How does a small helical protein hold on to a surface that is both oily and charged? This site on a transglycosylase SLT domain-containing protein from Chromobacteriaceae mixes aliphatic and aromatic side chains, which favor burial, with acidic and basic ones, which give up water reluctantly.

The target sequence: MAKRILLLMLLAWLPAARAEAPPEHFDVRRTANCALDASDRFGVPYLLLMALKVKESGVQFSNPYVTGRNSNGSVDISYWQINDFWLPKLARYGIDRARLYDPCVNAHVAAWLLSTEVRRRGSWEAGIGAYHSPNPARARPYALHVLKIWASLRQEYPGWG

The starting minibinder: FEGLSAEEIAELQQALSEELKEIKDDPEVAGSSSGRRQMLVIHFFLWALRVLERKLNGEPPPR

Structure prediction before any mutation:
């Protein structure tokens, strides 16, 4: 009973104009669970991975095809805005451009990149900045904003993992 | 951008808070991996709904 009510309530996250399209509400719960799996797999805090998503694409999960275009012509893909620079490396794991738009794949690649940069840089702040840019002038403001989102999430969930 | 109405946000907040309470009230569930996973997911959604509520009310986003 309660699980059916929650599922129906999560359906209300869909924009009303898209009731005829595939339900994005299944994307919302599926995406959140995939991000949780990814955070466990790569040893990053779940709420930090979600703070990255919020920074990159906002709080809504209405469009997994959200893209950003960079001045150098590269494209940032889906909810975690994975740059297509990574596609040659990802191809070795069977992840092409189309697969990277899958929110589950996108979350896993984001967690992998974040965990890699955190280990390489030795701190959450430095790793978060490096996820965005190797340039300190871009990396530091980005990291500070993500840390504020993460702190807000942690403040409202005292048992954060 | 067909956002949620204030009433829809409140209904979702109520339903998610009730689900969270059900998990927390059962120590076997709350201590389990599955229960802890659902609490984190619900927490994020409750936080996200607060962001949307503030935006609808013209308040600044959380810091």
């Amino acid at each position: 009973m309660a699980k059916r009510i929650l599922l129906l309530m999560l359906l209300a996250w869909l924009p009303a104009a898209r009731a005829e399209a595939p339900p994005e509400h299944f994307d919302v719960r599926r995406t959140a669970n995939c991000a949780l799996d990814a955070s466990d797999r790569f040893g990053v805090p779940y709420l930090l991975l979600m703070a990255l998503k919020v920074k990159e694409s906002g709080v809504q999960f209405s469009n997994p095809y959200v893209t950003g275009r960079n001045s150098n012509g590269s494209v940032d893909i889906s909810y975690w805005q994975i740059n297509d620079f990574w596609l040659p490396k990802l191809a070795r794991y069977g992840i092409d451009r189309a697969r990277l738009y899958d929110p589950c794949v996108n979350a896993h690649v984001a967690a992998w990149l974040l965990s890699t940069e955190v280990r390489r840089r030795g701190s959450w702040e430095a790793g978060i900045g490096a996820y965005h840019s190797p340039n300190p002038a871009r990396a530091r403001p980005y990291a500070l904003h993500v840390l504020k989102i993460w702190a807000s999430l942690r403040q409202e969930y005292p048992g954060w993992g | 951008f067909e956002g949620l109405s204030a009433e829809e946000i409140a209904e979702l907040q109520q339903a998610l808070s009730e689900e969270l309470k059900e998990i927390k009230d059962d120590p076997e569930v709350a201590g389990s991996s599955s229960g802890r996973r659902q609490m984190l997911v619900i927490h994020f959604f409750l936080w996200a709904l607060r962001v949307l509520e503030r935006k609808l009310n013209g308040e600044p986003p959380p810091r």

All the structures and binding outcomes here are computational estimates, and none has been measured.

The binder initially meets the target mostly through its third helix. We compare each candidate with the working design, meaning the best one so far.

## Candidate 1: R37A and L40A

Together, R37A and L40A appear to impair predicted binding severely. Binder Arg37 ordinarily forms salt bridges with target Asp37 and Asp40, while binder Leu40 nestles against target Tyr46, Leu47 and Trp160. The double alanine variant cannot be placed reliably, and we cannot divide the blame.

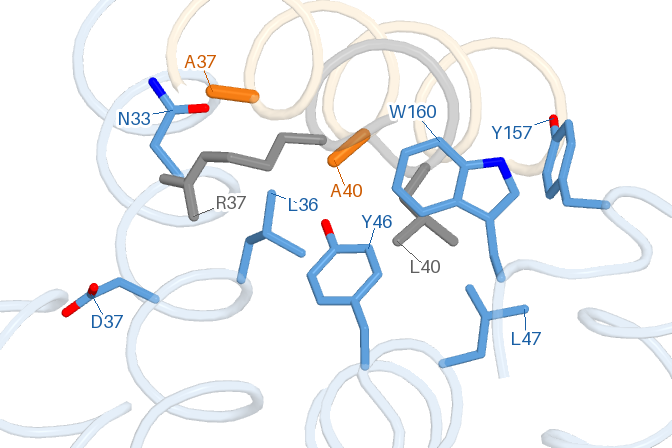
R37A and L40A near target Asp37, Tyr46, Leu47 and Trp160, with old side chains gray, new ones orange and target residues blue. The close-ups each come from a single predicted structure, whose polar contacts are dashed; a bond that most other predictions lack is treated as absent in the text.

## Candidate 2: R50Q

The R50Q variant is predicted to bind less avidly than the working design. Binder Arg50 pairs with target Glu156. The variant's position is uncertain, but neutral glutamine presumably forfeits that charge attraction.

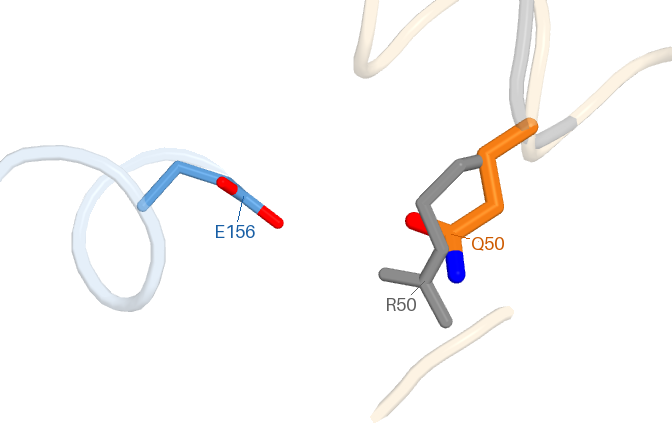
R50Q beside target Glu156.

## Candidate 3: L40G

As far as modelled binding goes, L40G is detrimental. Glycine has no side chain to lay against target Tyr46, Leu47 and Trp160, and it may also loosen the binder's helix. No dependable structure emerges to distinguish these explanations.

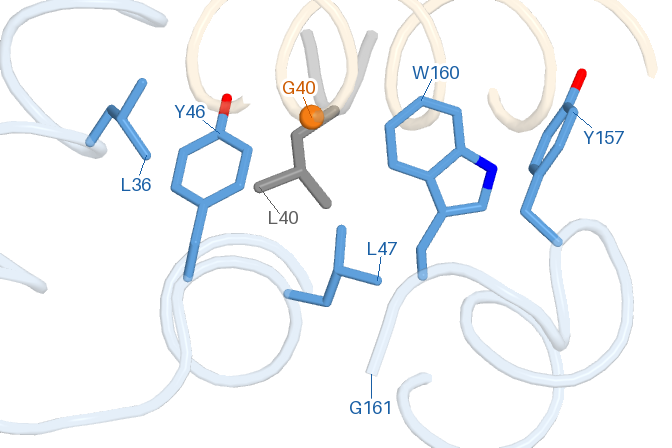
L40G among target Tyr46, Leu47, Tyr157 and Trp160.

## Candidate 4: F44A

Under F44A, the interface is expected to become much weaker. From the middle of the third helix, binder Phe44 reaches target Met50, Val54 and Phe61. Alanine is probably too small to cover this hydrophobic patch, and the variant finds no convincing placement.

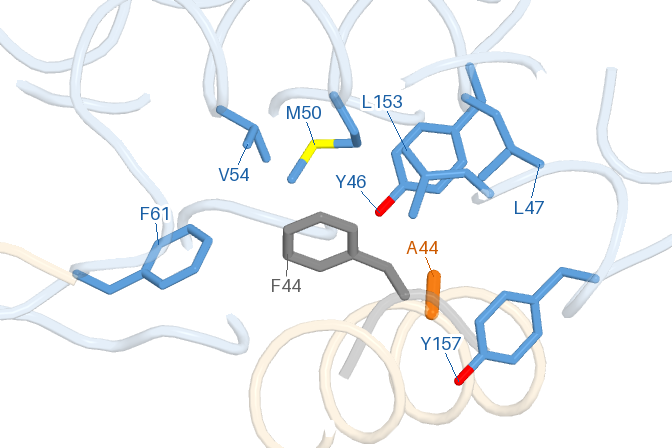
F44A facing target Met50, Val54 and Phe61.

## Candidate 5: S33R

After S33R, the binder is predicted to bind tighter. Its Ser33, on the third helix, has no lasting partner, whereas arginine forms a salt bridge with target Asp40. Length and positive charge seem to suit this acidic spot. We carry S33R forward.

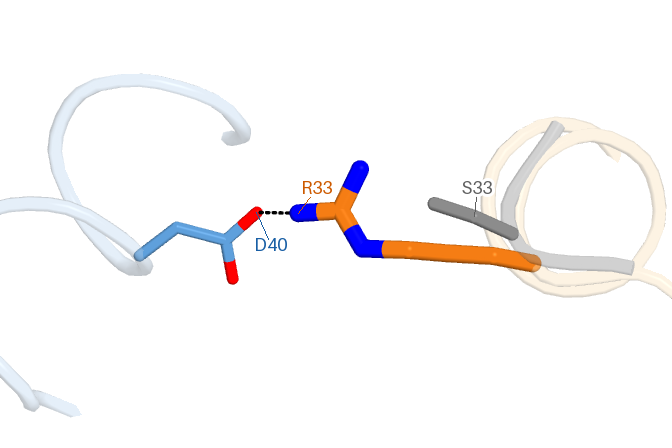
S33R beside target Asp40.

## Candidate 6: R37N

R37N appears to impair computed binding greatly. Binder Arg37 lies against target Leu36 while engaging Asp37 and Asp40. Short, neutral asparagine probably cannot do both jobs, and the complex becomes uncertain even with binder Arg33 present.

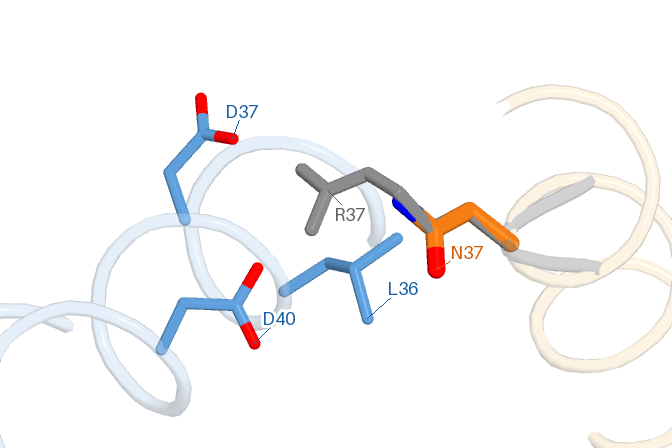
R37N laid onto the earlier design's pose, with target Leu36, Asp37 and Asp40.

## Candidate 7: R63Y

The R63Y variant is expected to bind more avidly than the working design. In the binder's terminal loop, Arg63 only grazes target His145, but tyrosine settles against target Lys148 and Ile149. Its ring plausibly covers their nonpolar carbons without bringing a positive charge near the lysine. R63Y joins the working design.

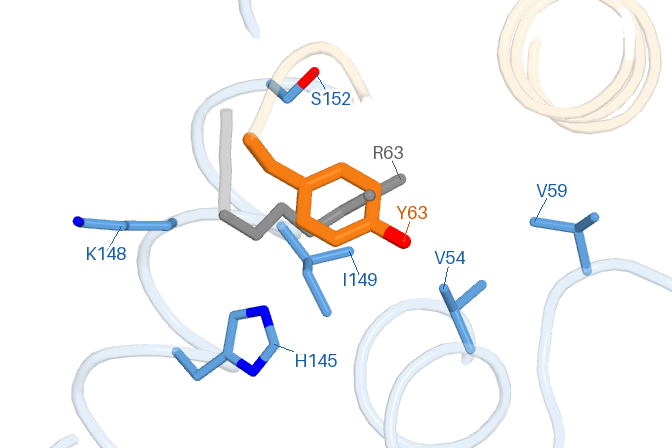
R63Y near target His145, Lys148 and Ile149.

## Candidate 8: F44I and W47N

For predicted binding, F44I with W47N is highly detrimental. Binder Phe44 and Trp47 both touch target Val54 and Leu153, and the tryptophan also reaches Val59 and Ile149 and hydrogen-bonds to Ser152. Replacing both rings probably strips away much hydrophobic contact, though the variant has no trustworthy structure and neither substitution is isolated.

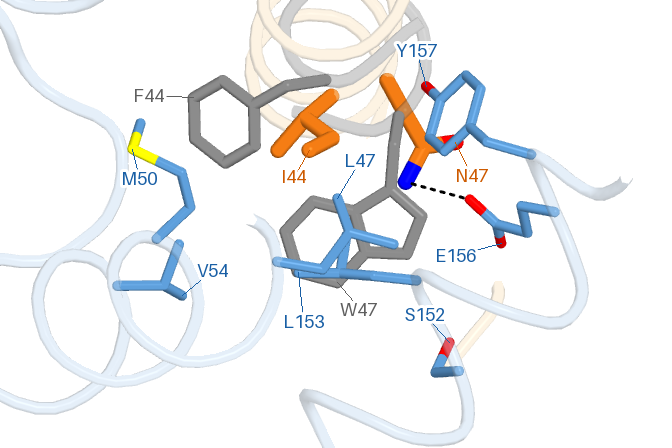
F44I and W47N with target Met50, Val54, Ser152 and Leu153.

## Candidate 9: E19M and L40A

Under E19M and L40A, the modelled interface becomes weaker. On the binder's first helix, methionine loses the salt bridge from Glu19 to target Arg29. Binder Ala40 still meets target Tyr46 and Trp160 but misses Leu47. The binder shifts, and its Val41 picks up target Leu36. Either loss could explain the decline.

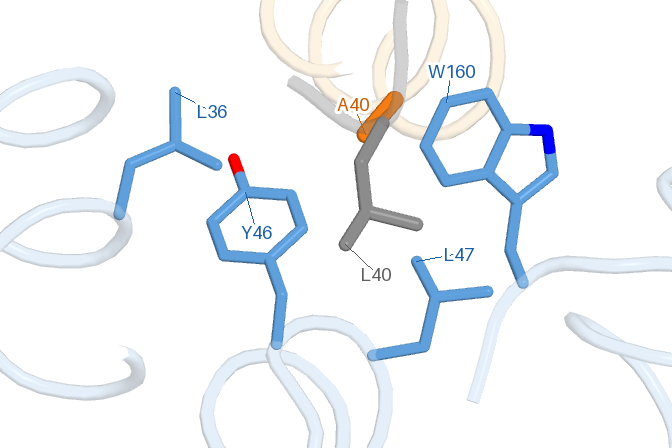
L40A with target Leu36, Tyr46, Leu47 and Trp160.

## Candidate 10: Q38R

After Q38R, the binder is expected to bind about as before. In the working design, its third-helix Gln38 only brushes target Arg29 and Asn33, and arginine finds no stable partner, so little seems to be at stake. We keep glutamine.

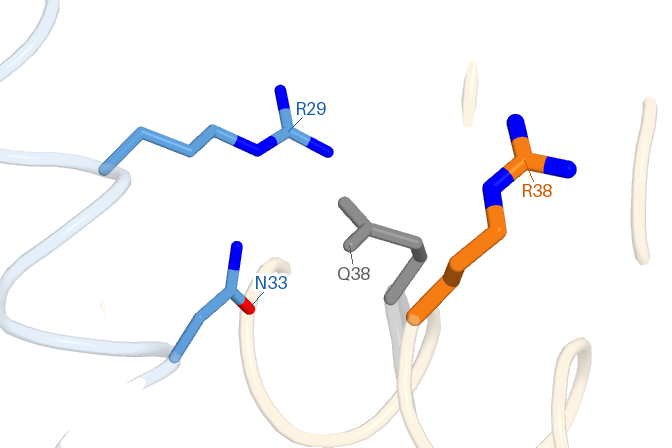
Q38R near target Arg29 and Asn33.

## Candidate 11: R36L

R36L appears to impair modelled binding. Either side chain at this third-helix position merely skims target Trp160, so local contacts do not explain the result. The binder does move, and its Leu52 loses touch with target Gln60.

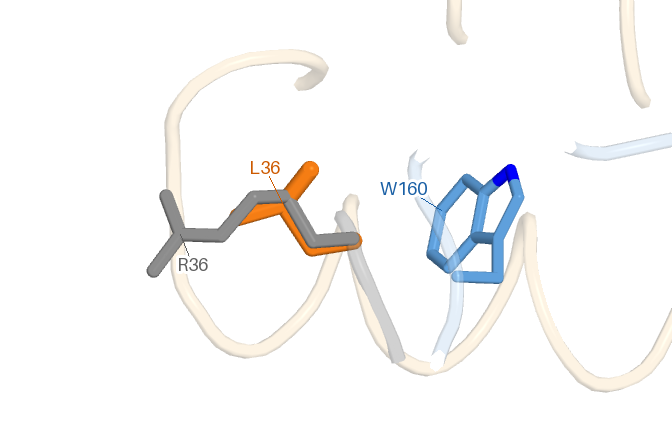
R36L beside target Trp160.

## Candidate 12: H43V and F44I

The H43V and F44I variant is predicted to bind far less avidly than the working design. Binder Val43 still touches target Tyr157, but a backbone hydrogen bond between these positions disappears. Binder Ile44 keeps target Met50 and Phe61 and gains Tyr46, yet loses Val54 and Leu153. Contacts with target Leu47 and Gln60 lapse elsewhere. Both replacements are beta-branched, so shorter reach and a less stable helix may contribute.

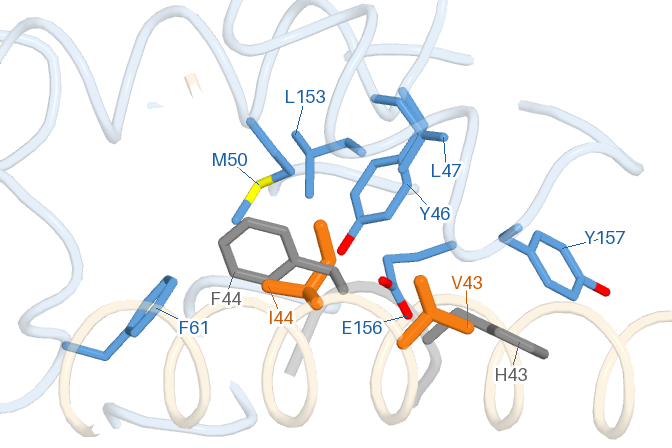
H43V and F44I with target Tyr46, Met50, Phe61, Leu153 and Tyr157.

## Candidate 13: L52A

As far as computed binding goes, L52A is roughly neutral. Binder Leu52, late in the third helix, rests on target Val59 and Gln60, while alanine scarcely reaches Val59. The binder shifts and its Phe45 leaves target Phe61, but its Phe1 and Glu2 engage that same target loop, perhaps compensating. The working design stays unchanged.

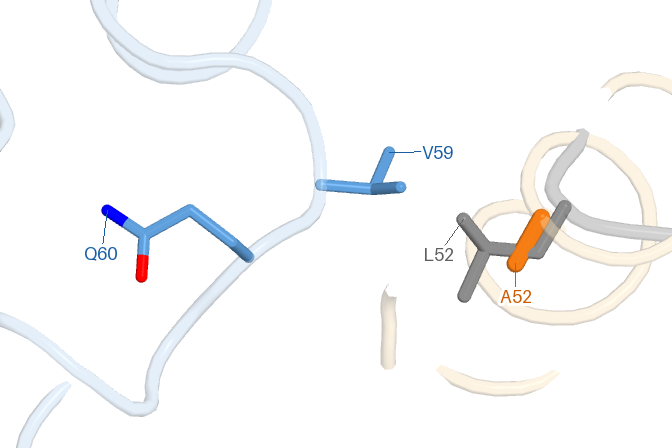
L52A beside target Val59 and Gln60.

## Candidate 14: L16Y and L52A

Under L16Y and L52A, the interface is predicted to become stronger. On the binder's first helix, Leu16 hardly reaches target Arg29, whereas tyrosine lies against target Pro22. Binder Ala52 again gives up contact, and binder Phe1 meets target Val28 and Phe61 and forms a backbone hydrogen bond with Val59. Since L52A alone is neutral, the tyrosine probably supplies the gain, as aromatic rings often pair well with proline. We carry both forward.

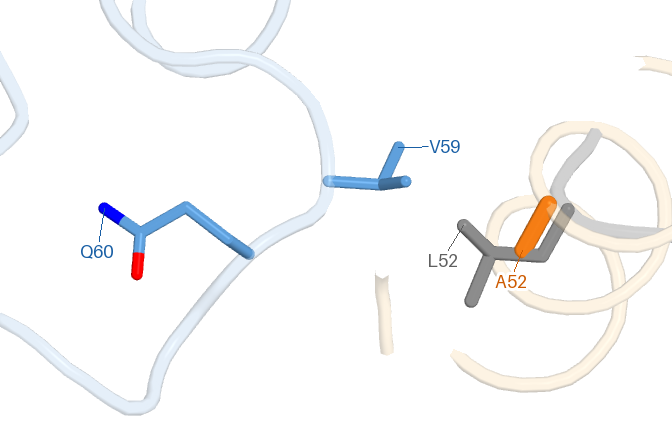
L52A in the double variant, with target Val59 and Gln60.

## Candidate 15: F45Y

After F45Y, the binder is expected to bind much more loosely. Both rings reach from the third helix to target Val28, Arg29 and Ala32, and tyrosine even adds a hydrogen bond to the Val28 backbone. Elsewhere, binder Arg36 loses target Trp160. These contacts hardly explain so large a drop, though burying a hydroxyl may be costly.

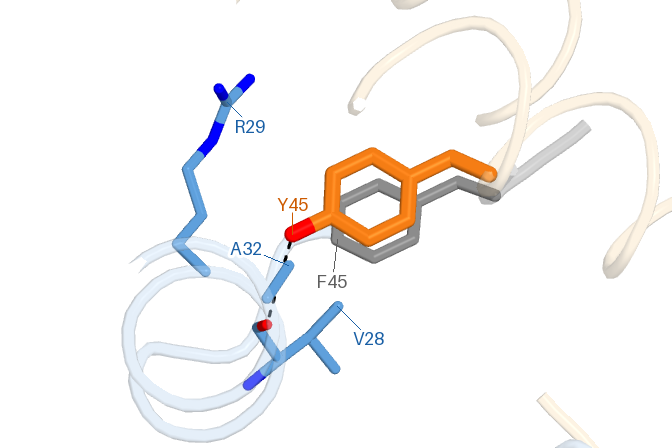
F45Y against target Val28, Arg29 and Ala32.

## Candidate 16: Y63D

Y63D appears to impair predicted binding. Binder Tyr63 spans target His145, Lys148 and Ile149, and aspartate retains only Lys148, although binder Val41 gains target Leu36. With tyrosine ahead of both arginine and aspartate, a broad ring seems more useful here than either charge.

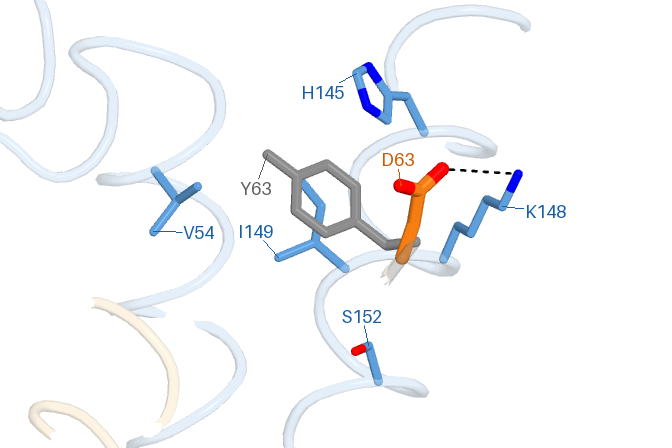
Y63D near target His145, Lys148 and Ile149.

## Candidate 17: E22Q

The E22Q variant is predicted to bind about as well as the working design. Neither side chain at this first-helix position makes persistent contact with the target, which probably explains the indifference. We keep glutamate.

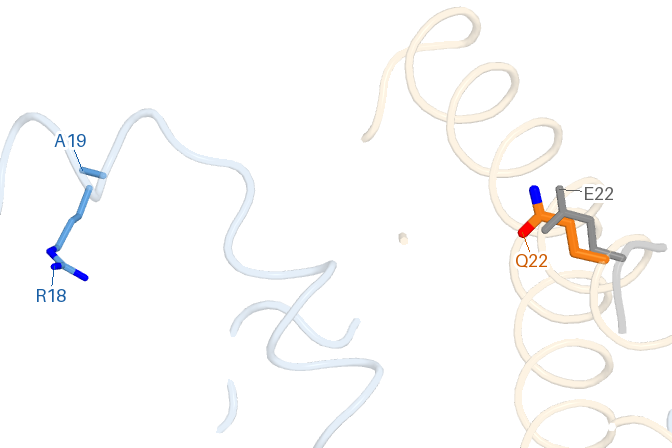
E22Q with target Arg18 and Ala19.

## What the predictions favor

The best design overall carries L16Y, S33R, L52A and R63Y. Its interface is modelled with confidence, and its predicted binding is far better than that of the starting design.

Its sequence: FEGLSAEEIAELQQAYSEELKEIKDDPEVAGSRSGRRQMLVIHFFLWALRVAERKLNGEPPPY

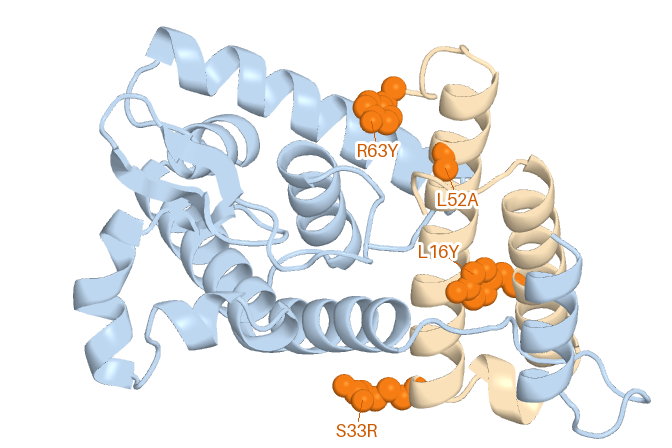
The whole final complex, with the target pale blue, the binder pale orange and side chains that differ from the start as orange spheres.

The predictions favor a binder helix with a bulky hydrophobic face: Leu40 against target Tyr46, Leu47 and Trp160, Phe44 against target Met50, Val54 and Phe61, and Phe45 against target Val28 and Ala32. Binder Trp47 extends that face, although it is never tested alone.

Around this core, they favor complementary charges, with binder Arg33 and Arg37 at the target's Asp37 and Asp40 patch and binder Arg50 at target Glu156. Binder Glu19 pairs with target Arg29, though its separate worth is unknown. At the edges, they favor tyrosines at binder positions 16 and 63, covering target Pro22 and the surface around Ile149.

Binder positions 22, 38 and 52 tolerate the substitutions tried. The predictions argue against shrinking the binder's core side chains, neutralizing Arg37 or Arg50, replacing Arg36 with leucine, or adding a hydroxyl to Phe45, even when that brings a new hydrogen bond.